Minibinder variants against a xylose isomerase-like TIM barrel protein

Target, a xylose isomerase-like TIM barrel domain-containing protein from Spirochaetia: MKESIHNYCNLGIVLSMAYPSCIKSEEEYRCCLKTILTDPFFNVVELGSLPFASLKQAVPTMVETAHCTSTFSGHSLLFSRKLNINSLDESERALAVSALKEGIDEAYELGCSEFQFLSRSYEPGKEQAYLNALIASTKEICAYAKSKGSMPVVLEVFDHTIDKKSLLGPASLVKEYAQAVCSEYDNFGIMIDCSHIPMIGETIDEAVDPIIPYIRHVHVGNTLISDPANPSYGDLHPRFGYPGSENDTEYLASFLQKMKDIGYLAEGSSNILSFEVKPQAGEDADLVVANAKRTLLSAWRCVL

Starting minibinder, 75 residues: MTPQEEFARLLREFLDSQERSRQDGSSDGSGSENNEAFEQFIVEFNREYGAGLTEAEFAALFDEGVAELEAFQRR

This is the structural model for those sequences.
Amino acid sequence: MKESIHNYCNLGIVLSMAYPSCIKSEEEYRCCLKTILTDPFFNVVELGSLPFASLKQAVPTMVETAHCTSTFSGHSLLFSRKLNINSLDESERALAVSALKEGIDEAYELGCSEFQFLSRSYEPGKEQAYLNALIASTKEICAYAKSKGSMPVVLEVFDHTIDKKSLLGPASLVKEYAQAVCSEYDNFGIMIDCSHIPMIGETIDEAVDPIIPYIRHVHVGNTLISDPANPSYGDLHPRFGYPGSENDTEYLASFLQKMKDIGYLAEGSSNILSFEVKPQAGEDADLVVANAKRTLLSAWRCVL
Amino acid sequence: MTPQEEFARLLREFLDSQERSRQDGSSDGSGSENNEAFEQFIVEFNREYGAGLTEAEFAALFDEGVAELEAFQRR
């Protein structure tokens, strides 16, 4: 493509992944956020729970002033509290739903345009029981979000067996889940991260084709799965082209071509495509972000 | 109890919880889930105890927490 990718989507970045030090102080958080919001490459900043009380007032103002939008990840609420949103134990599932409702309240307070979560562990051979539990939880979450405003909810597809070991997972299960939820709720969709596709062991077509109508958000990033002893192994989002890793310009170009072919990337579209990249040991965050921008632009030039 | 003493206690509880998850096979002990859980632990700690800390005191606890998490992950 010779036209700017900015004509085809809204570009974003996961702030605390790219700048892990941002939660060390209020000043550092403001500095990292301002770096992203003053960069005309980005239209979207992806957030989570804010570490400092003063940021609750400042962050929405900064985002609005810069003519950007924000999203909210609920993932860490489940991780820190060790809760499974798809638990077969109804008491645990109810606590997980309650935790995500707290996240939805935070997302609305911040003026976020989207709330995100993930599925958790499952027992092999019981996938359908866990899927039914996830569907029930997702319907409760969608109903709650709809009762509070117009912010949609998305589930992010993760690896199935390597790192997060999430129920969703394989595209066939994602399709069944999305069909069941979307039959009742119109404020729901699926998020795909191209770094997770190699970890599931699917091709881009296998991961995407079954769920085309449900895709509402896209992350792009990298994974290393060639060596379990590597400190960057798994869902750690090393920079594109990191030694021994799965994703560089060619893979990203294939993924972008697929997103364009299905109409997710389209002229005048406001669909989100965000970086999920993290500096590995000794790496500079600004250089990792610059790598991501250059890799995306190089990949886009290869799209037909 | 000081915020620093509460941080030490809560950090130990957090790392013990991550060790139990590693041992039961629900996580491989990679950095992925532990990093994201630690971020939320820091957020929640600051919300509850941060009023009793200067910015420099909190930053020092953050650095201590990062060092402990990295040591845990290398184990």

The site combined exposed nonpolar target residues (I23, P51, F52, F79) with basic ones (K24, R81, K82, R120, K164) and acidic ones (E106, D163, D235). Binder helix 2 ran across it, while helix 1 reached target K82 and helix 3 lay against target K24. All structures were predicted, and every outcome was computed from them rather than measured. Each mutant was made from, and compared with, the parent sequence, meaning the best design up to that point.

1. Under S32->W + R47->L, predicted affinity fell sharply. In helix 2, S32 had hydrogen-bonded to target D163 and K164; tryptophan exchanged those bonds for packing against target residues including M17, H75 and F79. Further along the helix, L47 touched target A53 but lacked arginine's salt bridge to target E106 and its hydrogen bond to the target L50 backbone. The added nonpolar contact apparently did not repay the lost polar bonds.

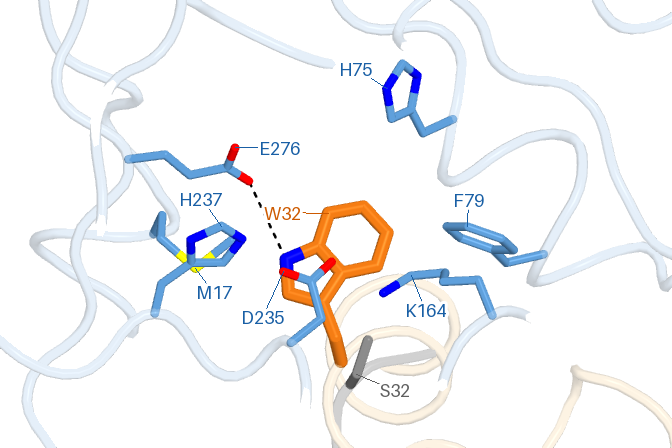
S32->W, with the old side chain gray, the new one orange, and target residues including M17, H75, F79 and K164 blue. Throughout, dashed lines are the polar contacts of just the one model drawn; the text counts only contacts that most of the models share.

2. Computed for E33->D + F62->L: much weaker binding. The shorter acid in helix 2 kept its salt bridge to target R120 but no longer reached target K82 or K164. In helix 3, L62 still rested on target I23 and K24, although neighboring binder residues I42, A59 and D63 lost their contacts there. Either shortening could have been responsible.

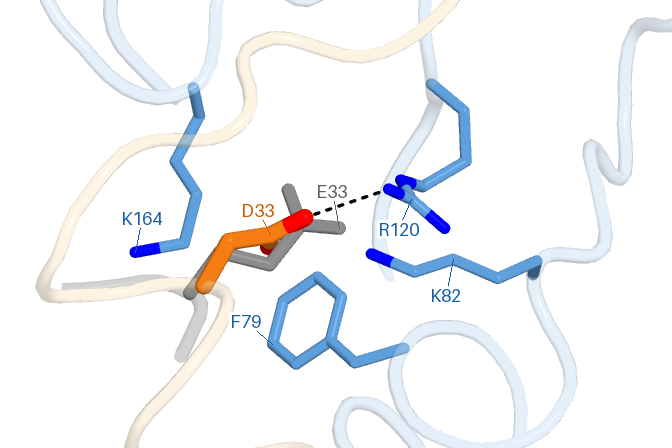
E33->D beside target F79, K82, R120 and K164.

3. The predicted effect of S32->V + F62->Y on affinity was strongly detrimental. Valine, having no hydroxyl, gave up the hydrogen bonds to target D163 and K164, and binder E36 lost its salt bridge to that lysine. Y62 preserved the ring's packing and added a hydrogen bond to the target P20 backbone, which made position 32 the likelier cause.

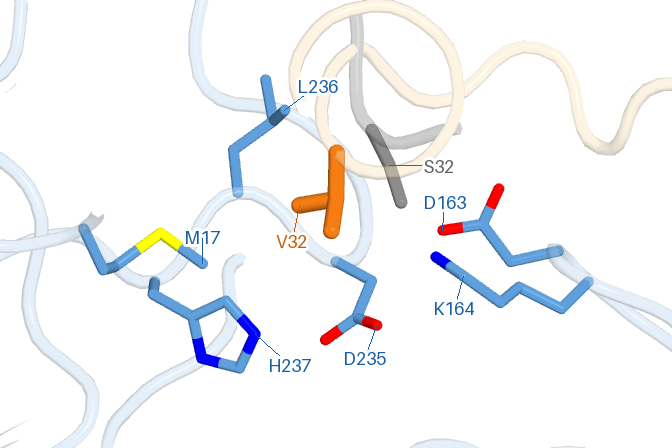
S32->V near target D163, K164, D235 and L236.

4. R47->H + F62->Q was modelled for its effect on binding, and the call was unfavorable. Histidine held the target L50 backbone but formed no salt bridge with target E106. Glutamine bonded to the backbone of target I23 and K24, yet no longer packed against I23 as the aromatic ring had.

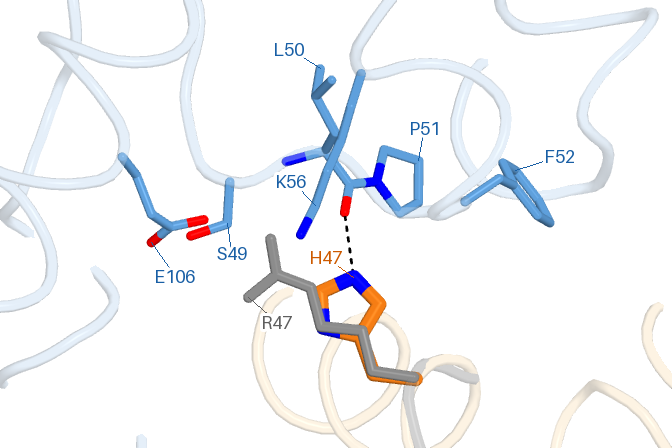
R47->H with target L50, P51, K56 and E106.

5. The S27->P + S32->D mutant looked, in the prediction, like a better binder than the parent sequence. Loop residue S27 had only grazed target K165, whereas proline lay against both K164 and K165 and may have stiffened the loop. D32 traded serine's hydrogen bonds for a salt bridge to target K164, which binder E36 gave up, and sat near the like-charged target D235. Binder D28 also gained a salt bridge to target R120. Both replacements were carried forward.

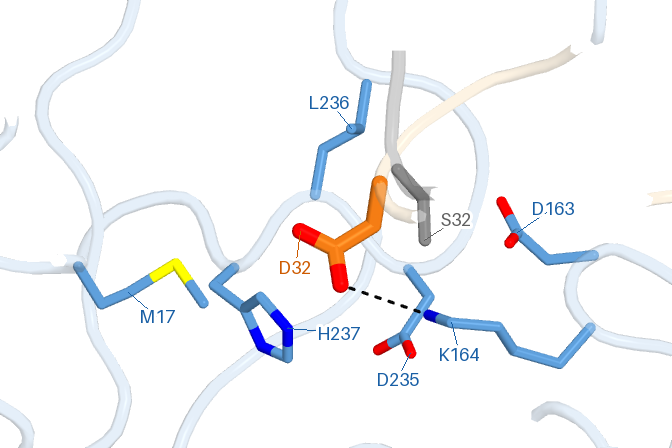
S32->D among target D163, K164, D235 and L236.

6. E33->L + E39->D, compared with the new parent sequence, produced looser predicted binding. Leucine contacted target F79 and K164 but could not pair with target R120. In helix 2, D39 stayed on target I23 but lost the hydrogen bond to target S16, probably because aspartate is one carbon shorter.

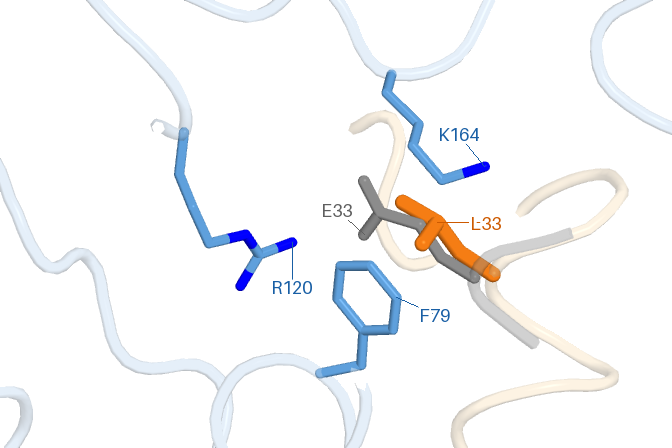
E33->L beside target F79, R120 and K164.

7. Under A59->Q + D63->E, computed affinity went down. Both helix 3 positions kept their interactions with target K24, packing at 59 and a salt bridge at 63, so the local contacts did not explain the result. Farther away, binder D28 lost target R120, and target K82 exchanged a hydrogen bond with binder S21 for a salt bridge with binder E33.

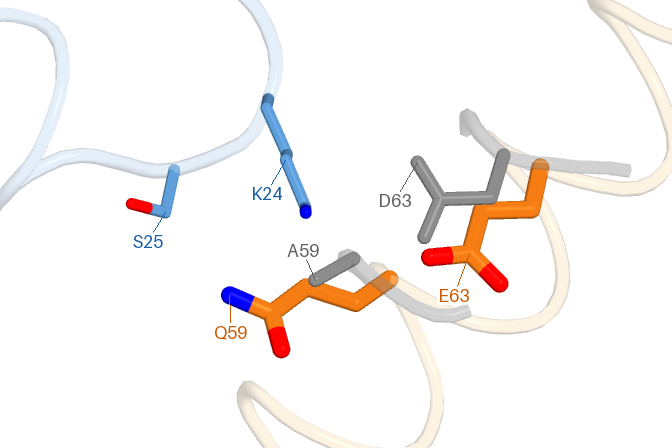
A59->Q + D63->E next to target K24 and S25.

8. Computed for S17->D + Q40->S: far weaker binding. Q40, in the middle of helix 2, had hydrogen-bonded to target S49 and S76 and nestled against target S76, L77 and S80. Serine retained only the S80 contact. Position 17 in helix 1 merely brushed target K82 before and after, so the loss of glutamine's reach seemed the main cost.

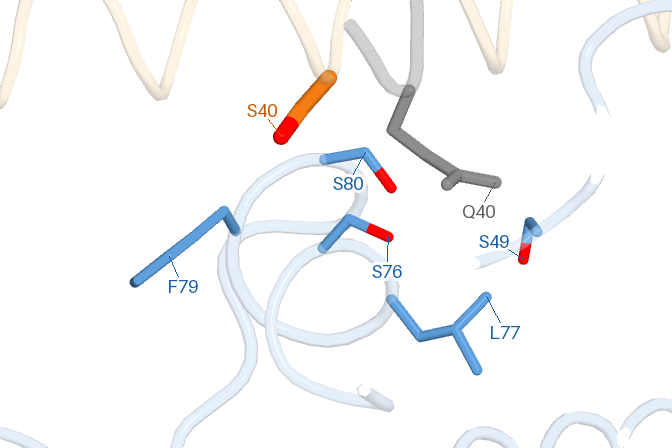
Q40->S with target S49, S76, L77 and S80.

9. The expected effect of G31->K + N46->Y on affinity was beneficial. At the start of helix 2, lysine supplied a side chain to lean on target L236, which glycine had hardly reached. Near the other end, tyrosine gave up asparagine's hydrogen bond to the target P51 backbone and packed against both target P51 and F52, a surface suited to an aromatic ring. Both replacements were kept, and their contributions were not separated.

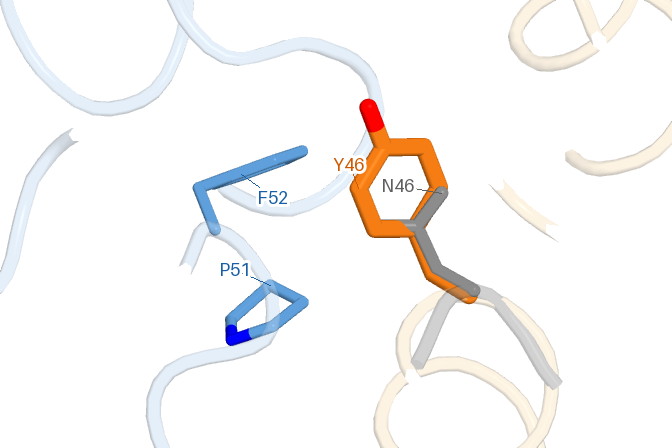
N46->Y beside target P51 and F52.

10. E55->Q + F62->D was evaluated for binding, and the prediction was unfavorable. In helix 3, Q55 removed a negative charge near target E27, touched target S25 and bonded to the target E26 backbone. D62, however, all but left the patch of target S21, I23 and K24 that phenylalanine had covered. That lost packing probably outweighed any gain at 55.

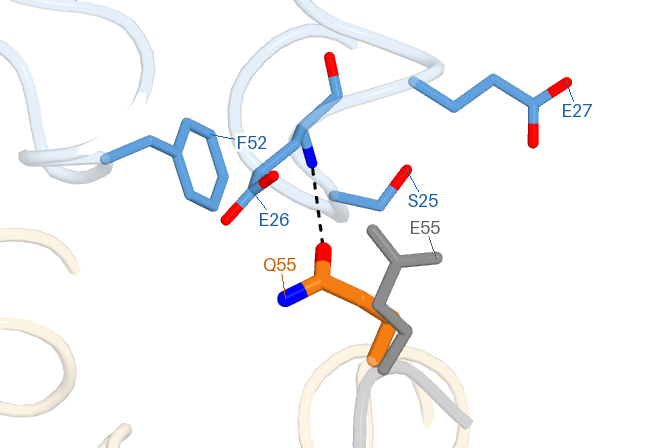
E55->Q near target S25, E26 and E27.

11. The E33->F + R47->W mutant looked like a worse binder than the parent sequence when modelled. F33 stayed on target F79, and W47 spread over target S49, P51 and E106 while keeping the bond to the target L50 backbone. Each ring nevertheless cost a salt bridge, to target R120 and E106 respectively.

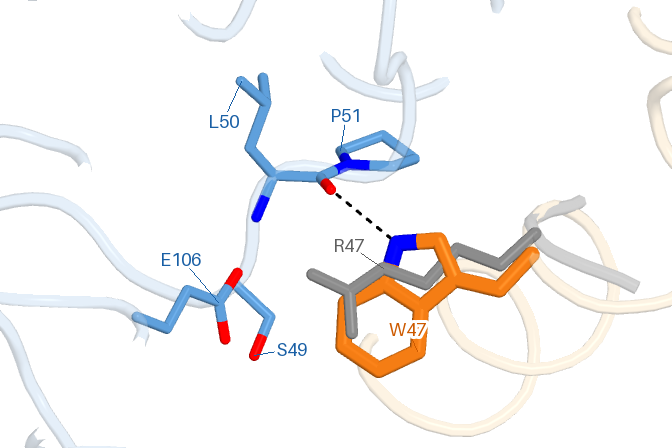
R47->W with target S49, L50, P51 and E106.

12. D32->S + E33->A produced tighter predicted binding than the parent sequence. Serine gave up the salt bridge to target K164, restored the hydrogen bonds to target D163 and K164, and removed an acid from beside target D235. Alanine still touched target F79, and binder S17 gained hydrogen bonds to target K82. The bridge from position 33 to target R120 was thus dispensable here, perhaps because binder D28 also paired with that arginine. Both replacements entered the parent sequence.

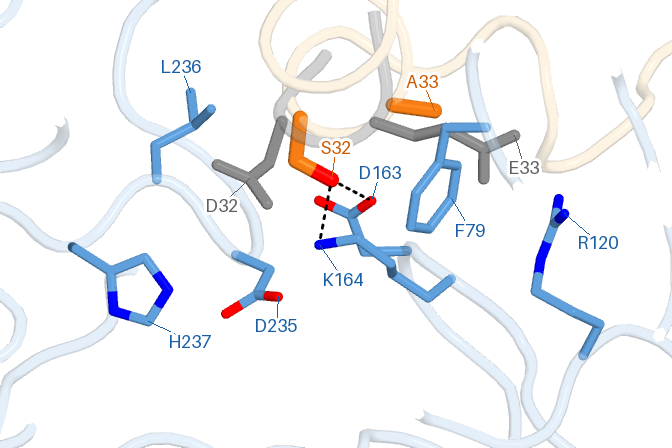
D32->S + E33->A among target F79, R120, D163, K164 and D235.

13. Under D28->Y + V43->Y, predicted affinity dropped. In the loop, Y28 lay against target F79, K82 and R120 and made new hydrogen bonds, but sacrificed the R120 salt bridge. In helix 2, Y43 added contact with target L50, while binder Q40, E44 and R47 lost polar bonds to target S49, R81 and L50 respectively. The larger ring may have displaced its neighbors.

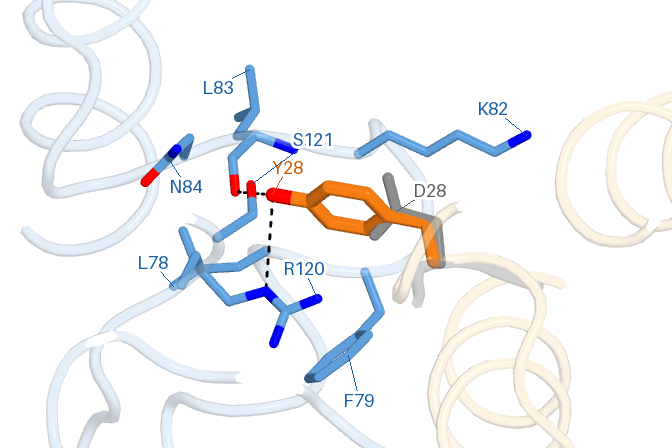
D28->Y near target F79, K82, L83 and R120.

14. Computed for S21->M + A33->K: weaker binding. In helix 1, methionine replaced a hydrogen bond to target K82 with packing, and binder S17 and Q18 also lost bonds to that lysine. K33 reached the target K164 backbone but brought a positive charge close to target R120. Either change could have hurt.

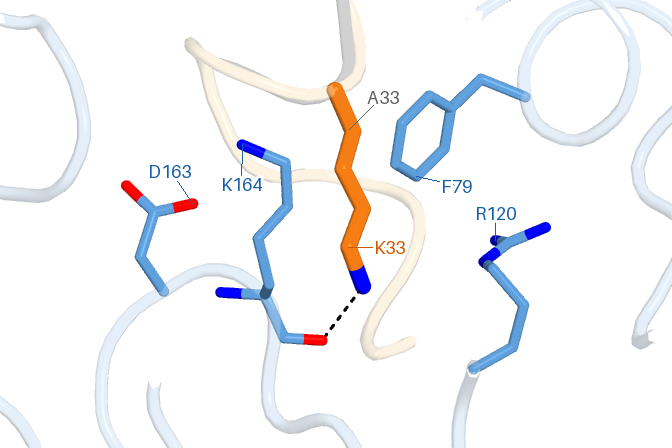
A33->K beside target F79, R120, D163 and K164.

15. For N35->D + F62->Y, essentially no effect on affinity was predicted. D35 in helix 2 turned a glancing contact with target K278 into a salt bridge, and Y62 kept the aromatic packing while bonding to the target P20 backbone. The new bonds may only have offset the cost of stripping water from polar groups. The parent sequence was retained.

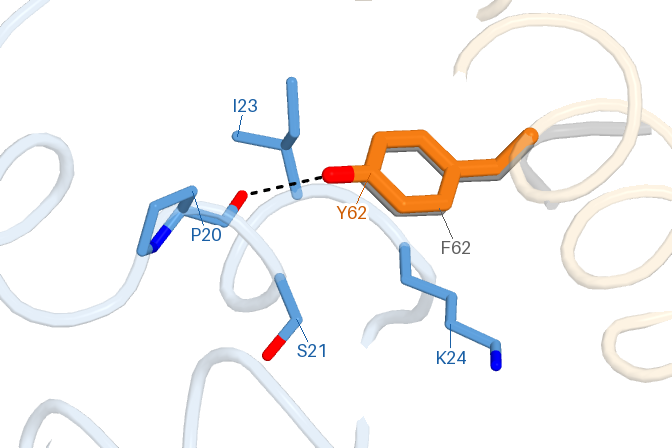
F62->Y with target P20, S21, I23 and K24.

The best design overall was mutant 12: MTPQEEFARLLREFLDSQERSRQDGSPDGSKSANNEAFEQFIVEFYREYGAGLTEAEFAALFDEGVAELEAFQRR

It differed from the start by S27->P + G31->K + E33->A + N46->Y. Its predicted binding was far better than that of the start, and its interface was modelled with confidence.

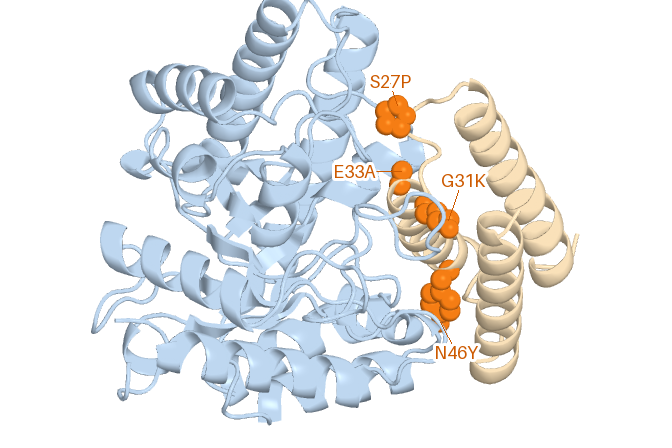
The final complex, with the target pale blue, the binder pale orange and the side chains that differ from the start as orange spheres.

For this target, the predictions favored an interface carried by binder helix 2. Its main polar anchors were a small polar residue at 32 near target D163 and K164, glutamine at 40 reaching target S49 and S76, and arginine at 47 pairing with target E106. Aromatic rings suited position 46, on target P51 and F52, and position 62, on target I23 and K24, where tyrosine appeared tolerable in place of phenylalanine. The favored design also had proline at 27, an acid at 28 facing target R120, lysine at 31, compact residues at 33 and 43, and helix 1 hydrogen bonds to target K82.

The predictions disfavored nonpolar residues at 32, bulk or positive charge at 33, a short side chain at 40, and loss of the arginine at 47 or the ring at 62. Extra packing gained at the expense of established polar bonds usually fared badly. Because replacements were always tested in pairs, these preferences for single positions remained inferences.